# A nanobody against a Pleurocapsales response regulator receiver protein

Target, the response regulator receiver protein: MVPIKLLLIDDNQDNIILIEVALQRNTNWTVLTASNAIEGITKAEVEIPDVILLDLIMPDLDGLTVYDILKNNSFTRTIPIIFITAMVSTKVLNELEATDVAGIITKPFNTVTLASDISKMCGWNWNIFEKKNRLKTWEICEDEKKTNNFNFRIVPFLI

Starting nanobody, numbered sequentially rather than by an antibody scheme: QVQLVESGGGLVQAGGSLRLSCAASGSIGRIIIMGWYRQAPGKQREVVATSLNAGYTDYADSVKGRFTISRDNDKNTVDLQMNNLKPEDTADYYCRADVRISRRSVETYWGQGTQVTVSS

Here is the predicted structure of the unmutated complex.
Amino acid sequence: MVPIKLLLIDDNQDNIILIEVALQRNTNWTVLTASNAIEGITKAEVEIPDVILLDLIMPDLDGLTVYDILKNNSFTRTIPIIFITAMVSTKVLNELEATDVAGIITKPFNTVTLASDISKMCGWNWNIFEKKNRLKTWEICEDEKKTNNFNFRIVPFLI
Amino acid sequence: QVQLVESGGGLVQAGGSLRLSCAASGSIGRIIIMGWYRQAPGKQREVVATSLNAGYTDYADSVKGRFTISRDNDKNTVDLQMNNLKPEDTADYYCRADVRISRRSVETYWGQGTQVTVSS
């Protein structure tokens, strides 16, 4: 069973450690990290993660430019991107809403719910003990639209 | 459209040096990133070195201290000085540029490649 591969792109080492610990304590996910935009773009293209957490402010390139680069590349354009940001003005929020991002996480965030929040934004199966249903997320979401879009349900895979 | 043309590849003995050059031409917007990638036979393409418009550079661990990337924004060129070459540096080397065409449009361009062979 292959765990979820998450790439975190954030230049703040304290944020990197916090997110790594939160995800590793609550999941079996593989957490890849990049401390700058160039490293992040390179790792995204080589590793093809299942999700990218992307900081907006970095010393080499801003996160919106990184988003644009990744969405232009045919190998990375389908990877869900979640922005992480400390504080946002209305202007910044409007820029983010013009993107096709999977979600936005504001700092500080809830470390206990971080994995489930990411999973919800990506449309994944909520059950962190089973990850083989990720490719069927659209089927699960369609089945649950009538009842509750905020909580995904575990659907047994019967072929 | 942007075209990238590489030059400077060839055969060199281990411990030797080569300098690769890449020139961008065509309908040029703002070039954000220029860099060098390589692909050895039977291996995946990997990043070698990249240079941002603001002068920020990054290198693969395997080439740090041996390779130097340099960029000339007036000529729209990026060069890779490769020193102390090793047989494992043998690969096709590709130039890459990421170019902002418009407000929300960044396009990636690749060169056709130049062969570097390092004999032992």
């Amino acid at each position: 069973m292959v765990p979820i591969k998450l790439l975190l792109i954030d230049d703040n080492q304290d944020n990197i450690i916090l997110i790594e610990v939160a995800l590793q304590r609550n999941t079996n996910w593989t957490v890849l990290t990049a401390s700058n935009a160039i490293e992040g773009i390179t790792k995204a293209e080589v590793e093809i993660p299942d999700v990218i957490l992307l900081d907006l402010i970095m010393p080499d390139l801003d996160g919106l430019t990184v988003y644009d680069i990744l969405k232009n590349n045919s190998f990375t354009r389908t990877i869900p991107i979640i922005f992480i940001t400390a504080m946002v003005s209305t202007k910044v929020l409007n820029e983010l809403e013009a993107t096709d991002v999977a979600g936005i996480i504001t700092k500080p965030f809830n470390t206990v719910t971080l994995a489930s929040d990411i999973s919800k934004m990506c449309g994944w199966n909520w059950n962190i003990f089973e990850k083989k249903n990720r490719l069927k997320t659209w089927e699960i979401c369609e089945d649950e639209k009538k009842t509750n879009n905020f909580n995904f349900r575990i659907v047994p895979f019967l072929i | 459209q942007v075209q990238l043309v590489e030059s400077g590849g060839g055969l060199v003995q281990a411990g030797g040096s080569l300098r690769l050059s890449c020139a961008a031409s065509g309908s040029i917007g703002r070039i954000i990133i220029m860099g060098w990638y390589r692909q050895a036979p039977g291996k995946q393409r990997e990043v070698v070195a990249t240079s941002l418009n603001a002068g920020y550079t990054d290198y693969a661990d395997s080439v740090k201290g041996r390779f130097t990337i340099s960029r000339d924004n007036d000529k729209n060129t990026v060069d890779l000085q490769m020193n102390n070459l090793k047989p494992e540096d043998t690969a096709d080397y590709y130039c890459r540029a990421d170019v902002r065409i418009s407000r929300r449009s960044v396009e990636t361009y690749w060169g056709q490649g130049t062969q570097v062979t390092v004999s032992s």

All structures and outcomes here are computed predictions, not measurements.

## Arg96 and the CDR2 face

The first mutant changes nanobody arginine 96 to valine, and predicted binding is severely impaired. Arg96, in CDR3, forms a salt bridge with target Glu45. Valine has neither the charge nor the reach to replace it, which probably explains why no reliable binding arrangement emerges.

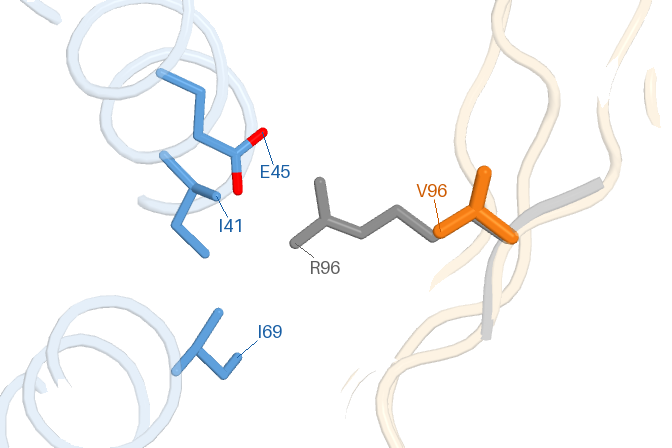
Arginine 96 (gray) to valine (orange), laid onto the earlier pose, with target Ile41, Glu45 and Ile69 (blue). The close-ups each come from a single predicted structure, whose polar contacts are dashed; a bond that most other predictions lack is treated as absent in the text.

The sequence containing leucine 52 to tyrosine and arginine 96 to lysine is predicted to bind far more loosely. Leu52, in CDR2, rests against target Ile38, Asp60 and Leu61, but the mutant cannot be placed with confidence. Tyrosine may be too bulky, or lysine a poor substitute despite its charge.

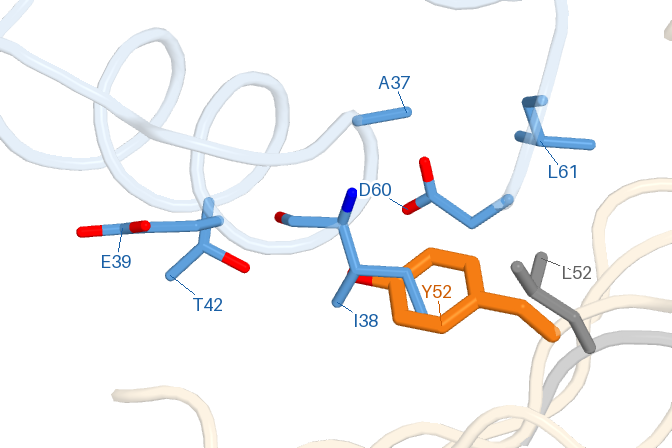
Leucine 52 to tyrosine, laid onto the earlier pose, near target Ile38, Asp60 and Leu61.

With leucine 52 to methionine alone, the nanobody is expected to bind less strongly than the starting design. Leucine's three-way packing gives way to an uncertain pose, so hydrophobicity alone seems insufficient here.

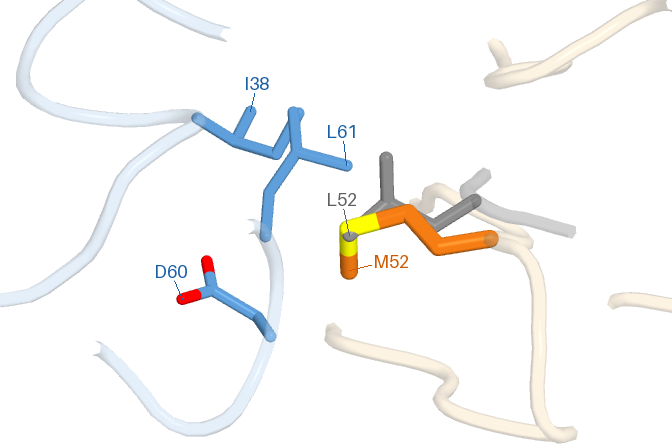
Leucine 52 to methionine, with target Ile38, Asp60 and Leu61.

Aspartate 58 to phenylalanine gives stronger modelled binding than the start and is carried forward. Both side chains lie against target Ile38. An aromatic ring plausibly suits that hydrophobic neighbour better than a carboxylate does, particularly with the target's acidic Glu39 nearby.

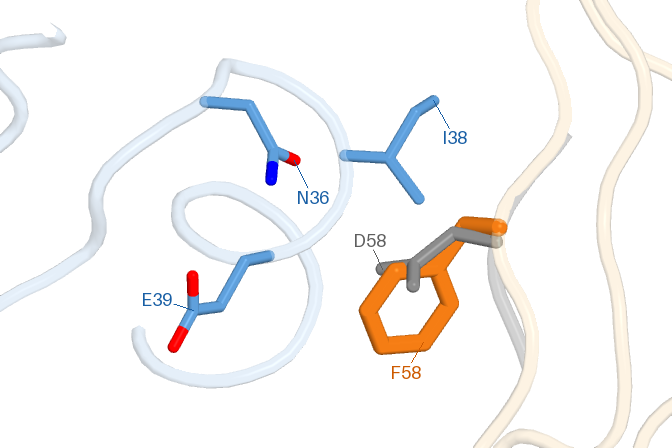
Aspartate 58 to phenylalanine, with target Asn36, Ile38 and Glu39.

## The CDR3 loop and Ile32

Modelled with the target, the mutant combining arginine 100 to histidine and arginine 104 to tyrosine appears a much weaker binder than the best design so far. Both arginines pair with target Asp68, and Arg104 also reaches target Glu95. Their largely neutral replacements leave no dependable pose, suggesting that this acidic patch needs positive partners.

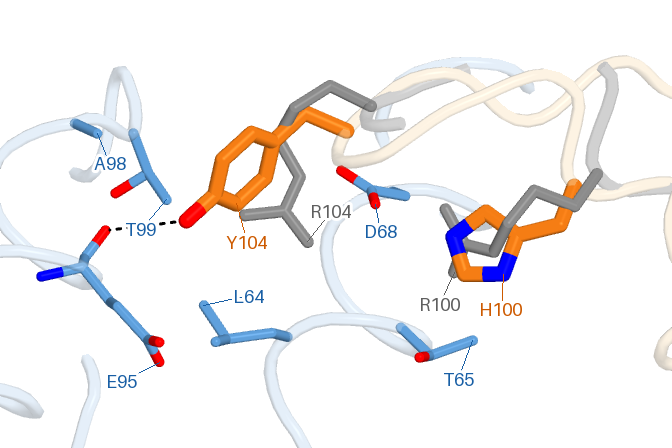
Arginine 100 to histidine and arginine 104 to tyrosine, near target Thr65, Asp68 and Glu95.

With isoleucine 32 to leucine, phenylalanine 58 to leucine and arginine 104 to tyrosine, predicted binding drops sharply. Beforehand, Ile32 in CDR1 touches target Thr65, Phe58 covers target Ile38, and Arg104 makes its salt bridges. The mutant's placement is uncertain, and no single mutation can be blamed.

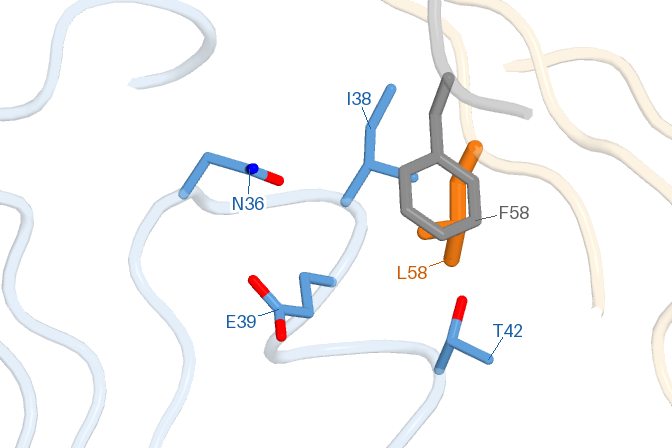
Phenylalanine 58 to leucine, near target Asn36, Ile38, Glu39 and Thr42.

Computed binding is also badly impaired by isoleucine 32 to histidine with arginine 104 to valine. A more polar ring replaces the side chain against target Thr65, and the acidic patch loses a cation. Either could explain why the complex fails to settle.

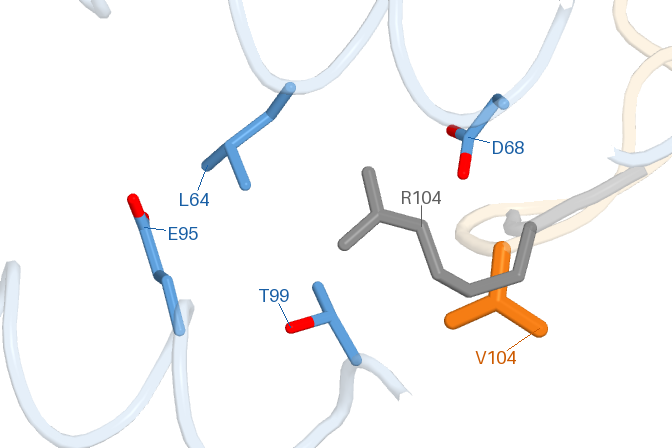
Arginine 104 to valine, near target Asp68 and Glu95.

The sequence with arginine 104 to tyrosine and valine 106 to tyrosine is predicted to bind much more loosely. Val106 nestles against target Asp68 and Ile69 and makes a backbone hydrogen bond to target Asn72. Tyrosine might crowd that spot, though there is no trustworthy pose to inspect. Losing Arg104 is the common thread in these setbacks, but it is never tested alone.

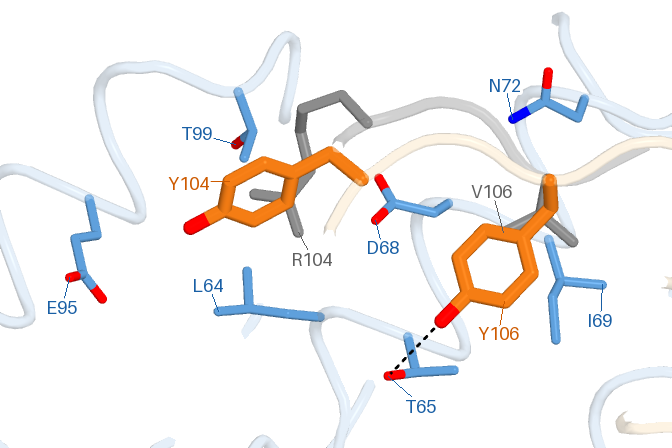
Arginine 104 and valine 106 to tyrosines, near target Asp68, Ile69, Asn72 and Glu95.

## CDR2 and the surrounding loops

The leucine 52 to glutamine mutant is expected to bind more strongly than the best design so far, and takes its place. Glutamine keeps target Ile38 and Leu61 but gives up Asp60. Elsewhere, nanobody Phe58 gains target Asn36, and nanobody Asp98 gains target Ile69. A polar tip may suit this partly polar site better than methionine's does, or the benefit may lie in those other contacts.

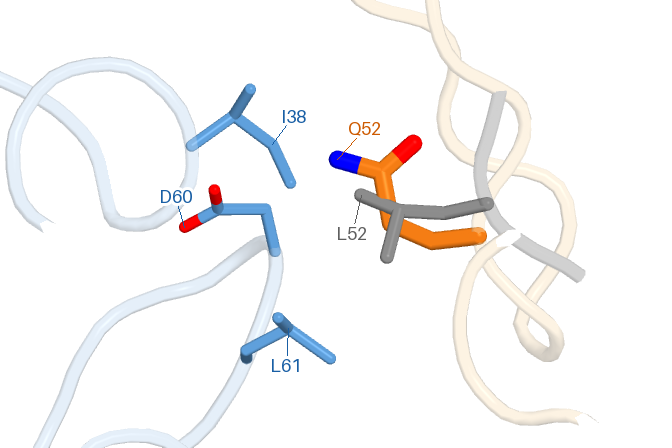
Leucine 52 to glutamine, with target Ile38, Asp60 and Leu61.

Isoleucine 101 to threonine is about equivalent in predicted binding and is not kept. Neither residue at this CDR3 position touches the target consistently, which probably explains the indifference.

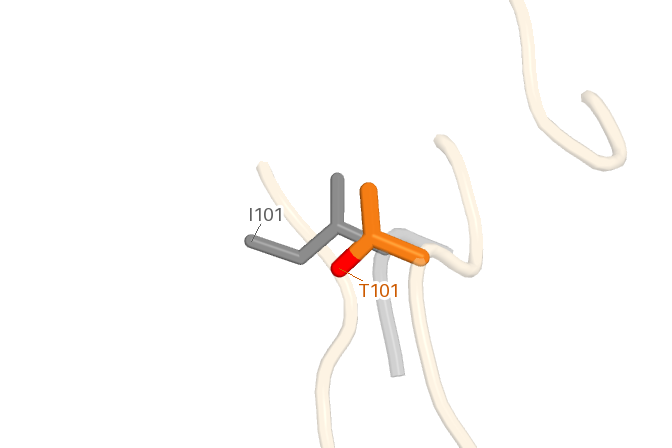
Isoleucine 101 to threonine, with no target residue close enough to draw.

Combining isoleucine 32 to leucine, tyrosine 56 to tryptophan and arginine 96 to glutamate gives a far weaker modelled binder. Ile32 normally meets target Thr65, while Tyr56 lies against target Pro59 and Asp60, hydrogen-bonding to the proline's backbone. The mutant docks unconvincingly. Repulsion between the new glutamate and target Glu45 is a natural suspect, though the other mutations may contribute.

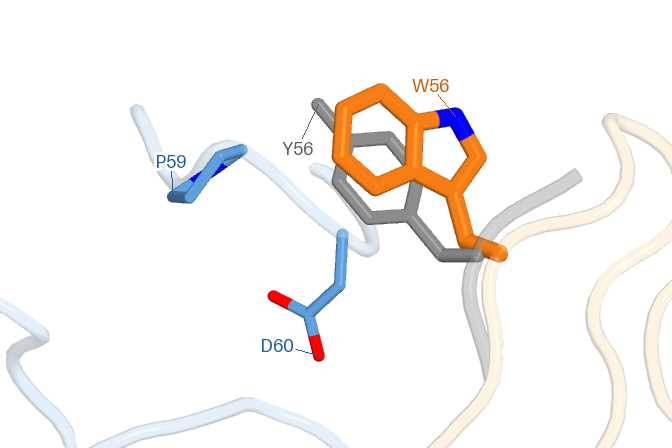
Tyrosine 56 to tryptophan, laid onto the earlier pose, with target Pro59 and Asp60.

On changing phenylalanine 58 to tyrosine, predicted binding stays roughly put, so phenylalanine remains. Tyrosine holds on to target Ile38 and loses Asn36, suggesting that the ring matters more than the hydroxyl.

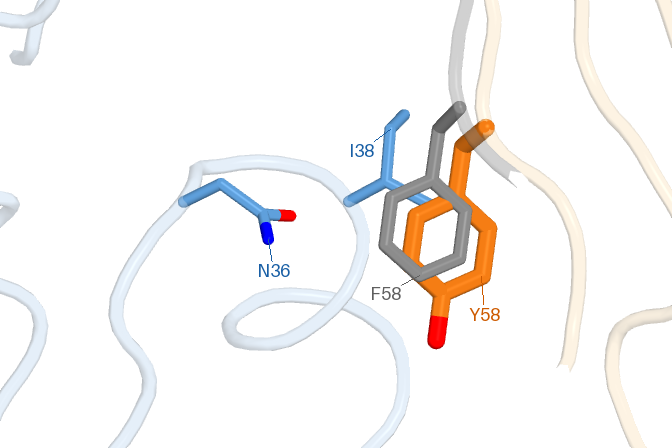
Phenylalanine 58 to tyrosine, with target Asn36 and Ile38.

Glycine 29 to serine, glutamine 52 back to leucine and threonine 108 to glutamine together improve computed binding, and all are carried forward. Position 29 makes no lasting contact either way. Leu52 regains target Asp60, and position 108 goes from grazing target Ile69 to grazing target Glu45 and Asn73.

The pose also shifts. Nanobody Ile32 gains target Leu61, the framework's Tyr37 hydrogen-bonds to target Glu45, Phe58 trades target Asn36 for Glu39, and nanobody Ile33 leaves target Ile38 and Leu61. Since glutamine beats leucine in the earlier comparison, the gain cannot simply be credited to the reversal.

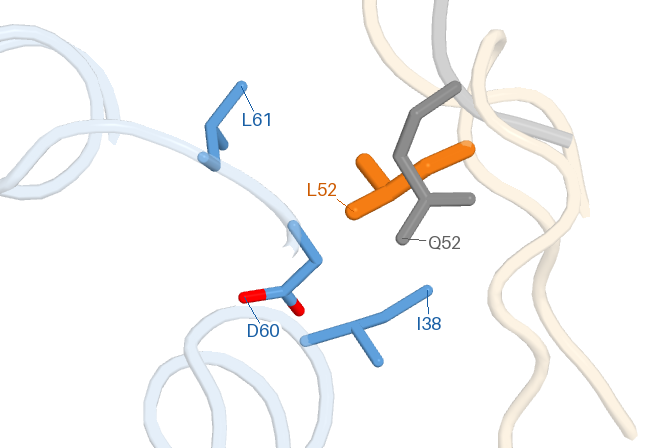
Glutamine 52 to leucine, with target Ile38, Asp60 and Leu61.

The sequence adding threonine 57 to phenylalanine and phenylalanine 58 to tyrosine is predicted to bind more tightly and becomes the best design so far. Position 57 only brushes target Ile38, before and after. Tyr58 keeps target Glu39 and Thr42 but leaves Ile38. Meanwhile, nanobody Ile33 picks up target Ile38 and Ile41, and nanobody Thr50 hydrogen-bonds to target Thr42. Tyr58 alone is neutral in the earlier background, so the benefit may come from this wider repacking.

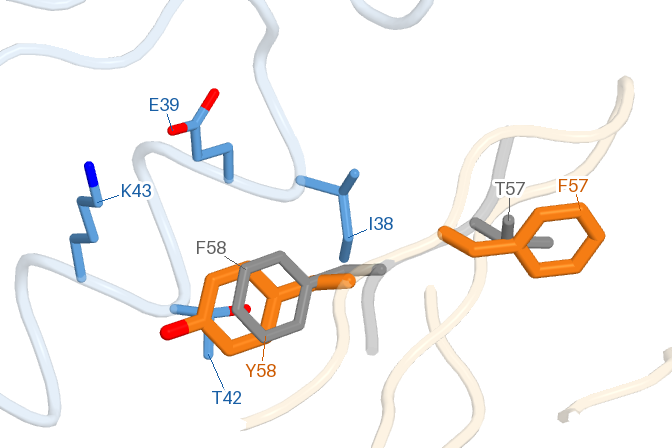
Threonine 57 to phenylalanine and phenylalanine 58 to tyrosine, with target Ile38, Glu39, Thr42 and Lys43.

With tyrosine 56 to isoleucine, phenylalanine 57 to arginine and arginine 96 to leucine, the nanobody is expected to bind far less strongly. Ile56 keeps target Asp60 but loses Pro59, and neither Arg57 nor Leu96 makes a steady contact. The salt bridge to target Glu45 disappears, along with the new contacts of nanobody Ile33 and Thr50. Nanobody Tyr37 now leans on target Glu45 and Val106 recovers its backbone hydrogen bond to target Asn72, apparently too little to compensate.

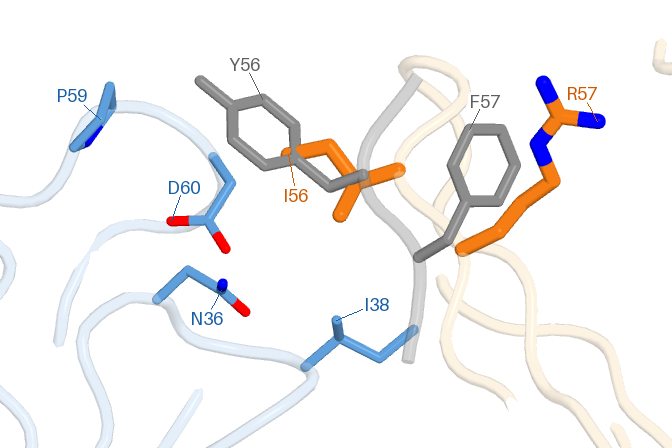
Tyrosine 56 to isoleucine and phenylalanine 57 to arginine, with target Asn36, Ile38, Pro59 and Asp60.

In the modelled complex, arginine 30 to asparagine seems to make little difference to binding, and it is not kept. Neither side chain at this CDR1 position engages the target steadily, so this arginine's charge appears dispensable.

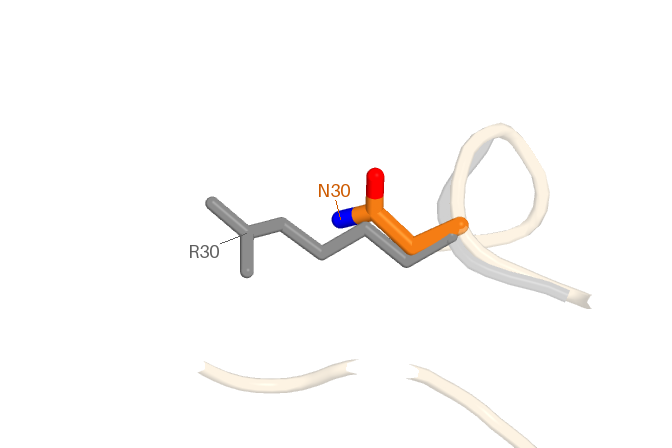
Arginine 30 to asparagine, with no target residue close enough to draw.

## The whole interface

The best design overall carries glycine 29 to serine, threonine 57 to phenylalanine, aspartate 58 to tyrosine and threonine 108 to glutamine. Its interface is confidently modelled, and its predicted binding is far better than the starting design's.

Its sequence: QVQLVESGGGLVQAGGSLRLSCAASGSISRIIIMGWYRQAPGKQREVVATSLNAGYFYYADSVKGRFTISRDNDKNTVDLQMNNLKPEDTADYYCRADVRISRRSVEQYWGQGTQVTVSS

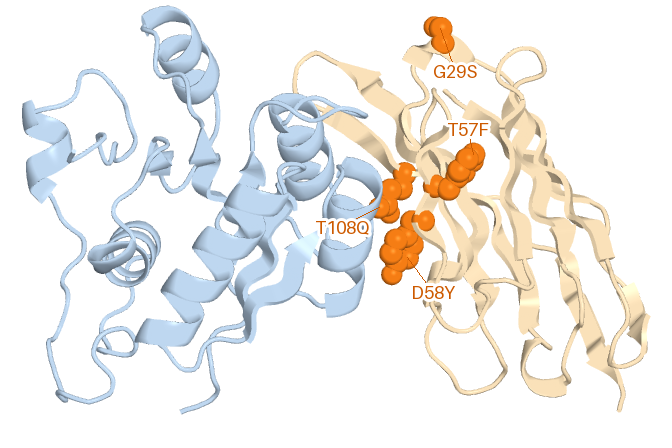
The final complex, target pale blue and nanobody pale orange, with side chains that differ from the start as orange spheres.

The predictions favor a binder that meets this target's acidic residues with arginines: Arg96 against target Glu45, and Arg100 and Arg104 against target Asp68. Every mutant replacing any of them fares far worse, although only Arg96 is tested alone.

Around these salt bridges, the favored design uses the branched hydrophobic side chains of Ile32, Ile33 and Val106 to cover target Ile38, Ile41, Leu61 and Ile69. Its Tyr56 lies against target Pro59 and Asp60, and its Tyr37 and Thr50 supply hydrogen bonds. Binder position 58 does best with an aromatic ring, and position 52 with leucine or glutamine. Positions 30 and 101 tolerate the polar replacements tried.

The predictions argue against aspartate at 58, methionine at 52 and, above all, giving up the arginines that face the target's carboxylates.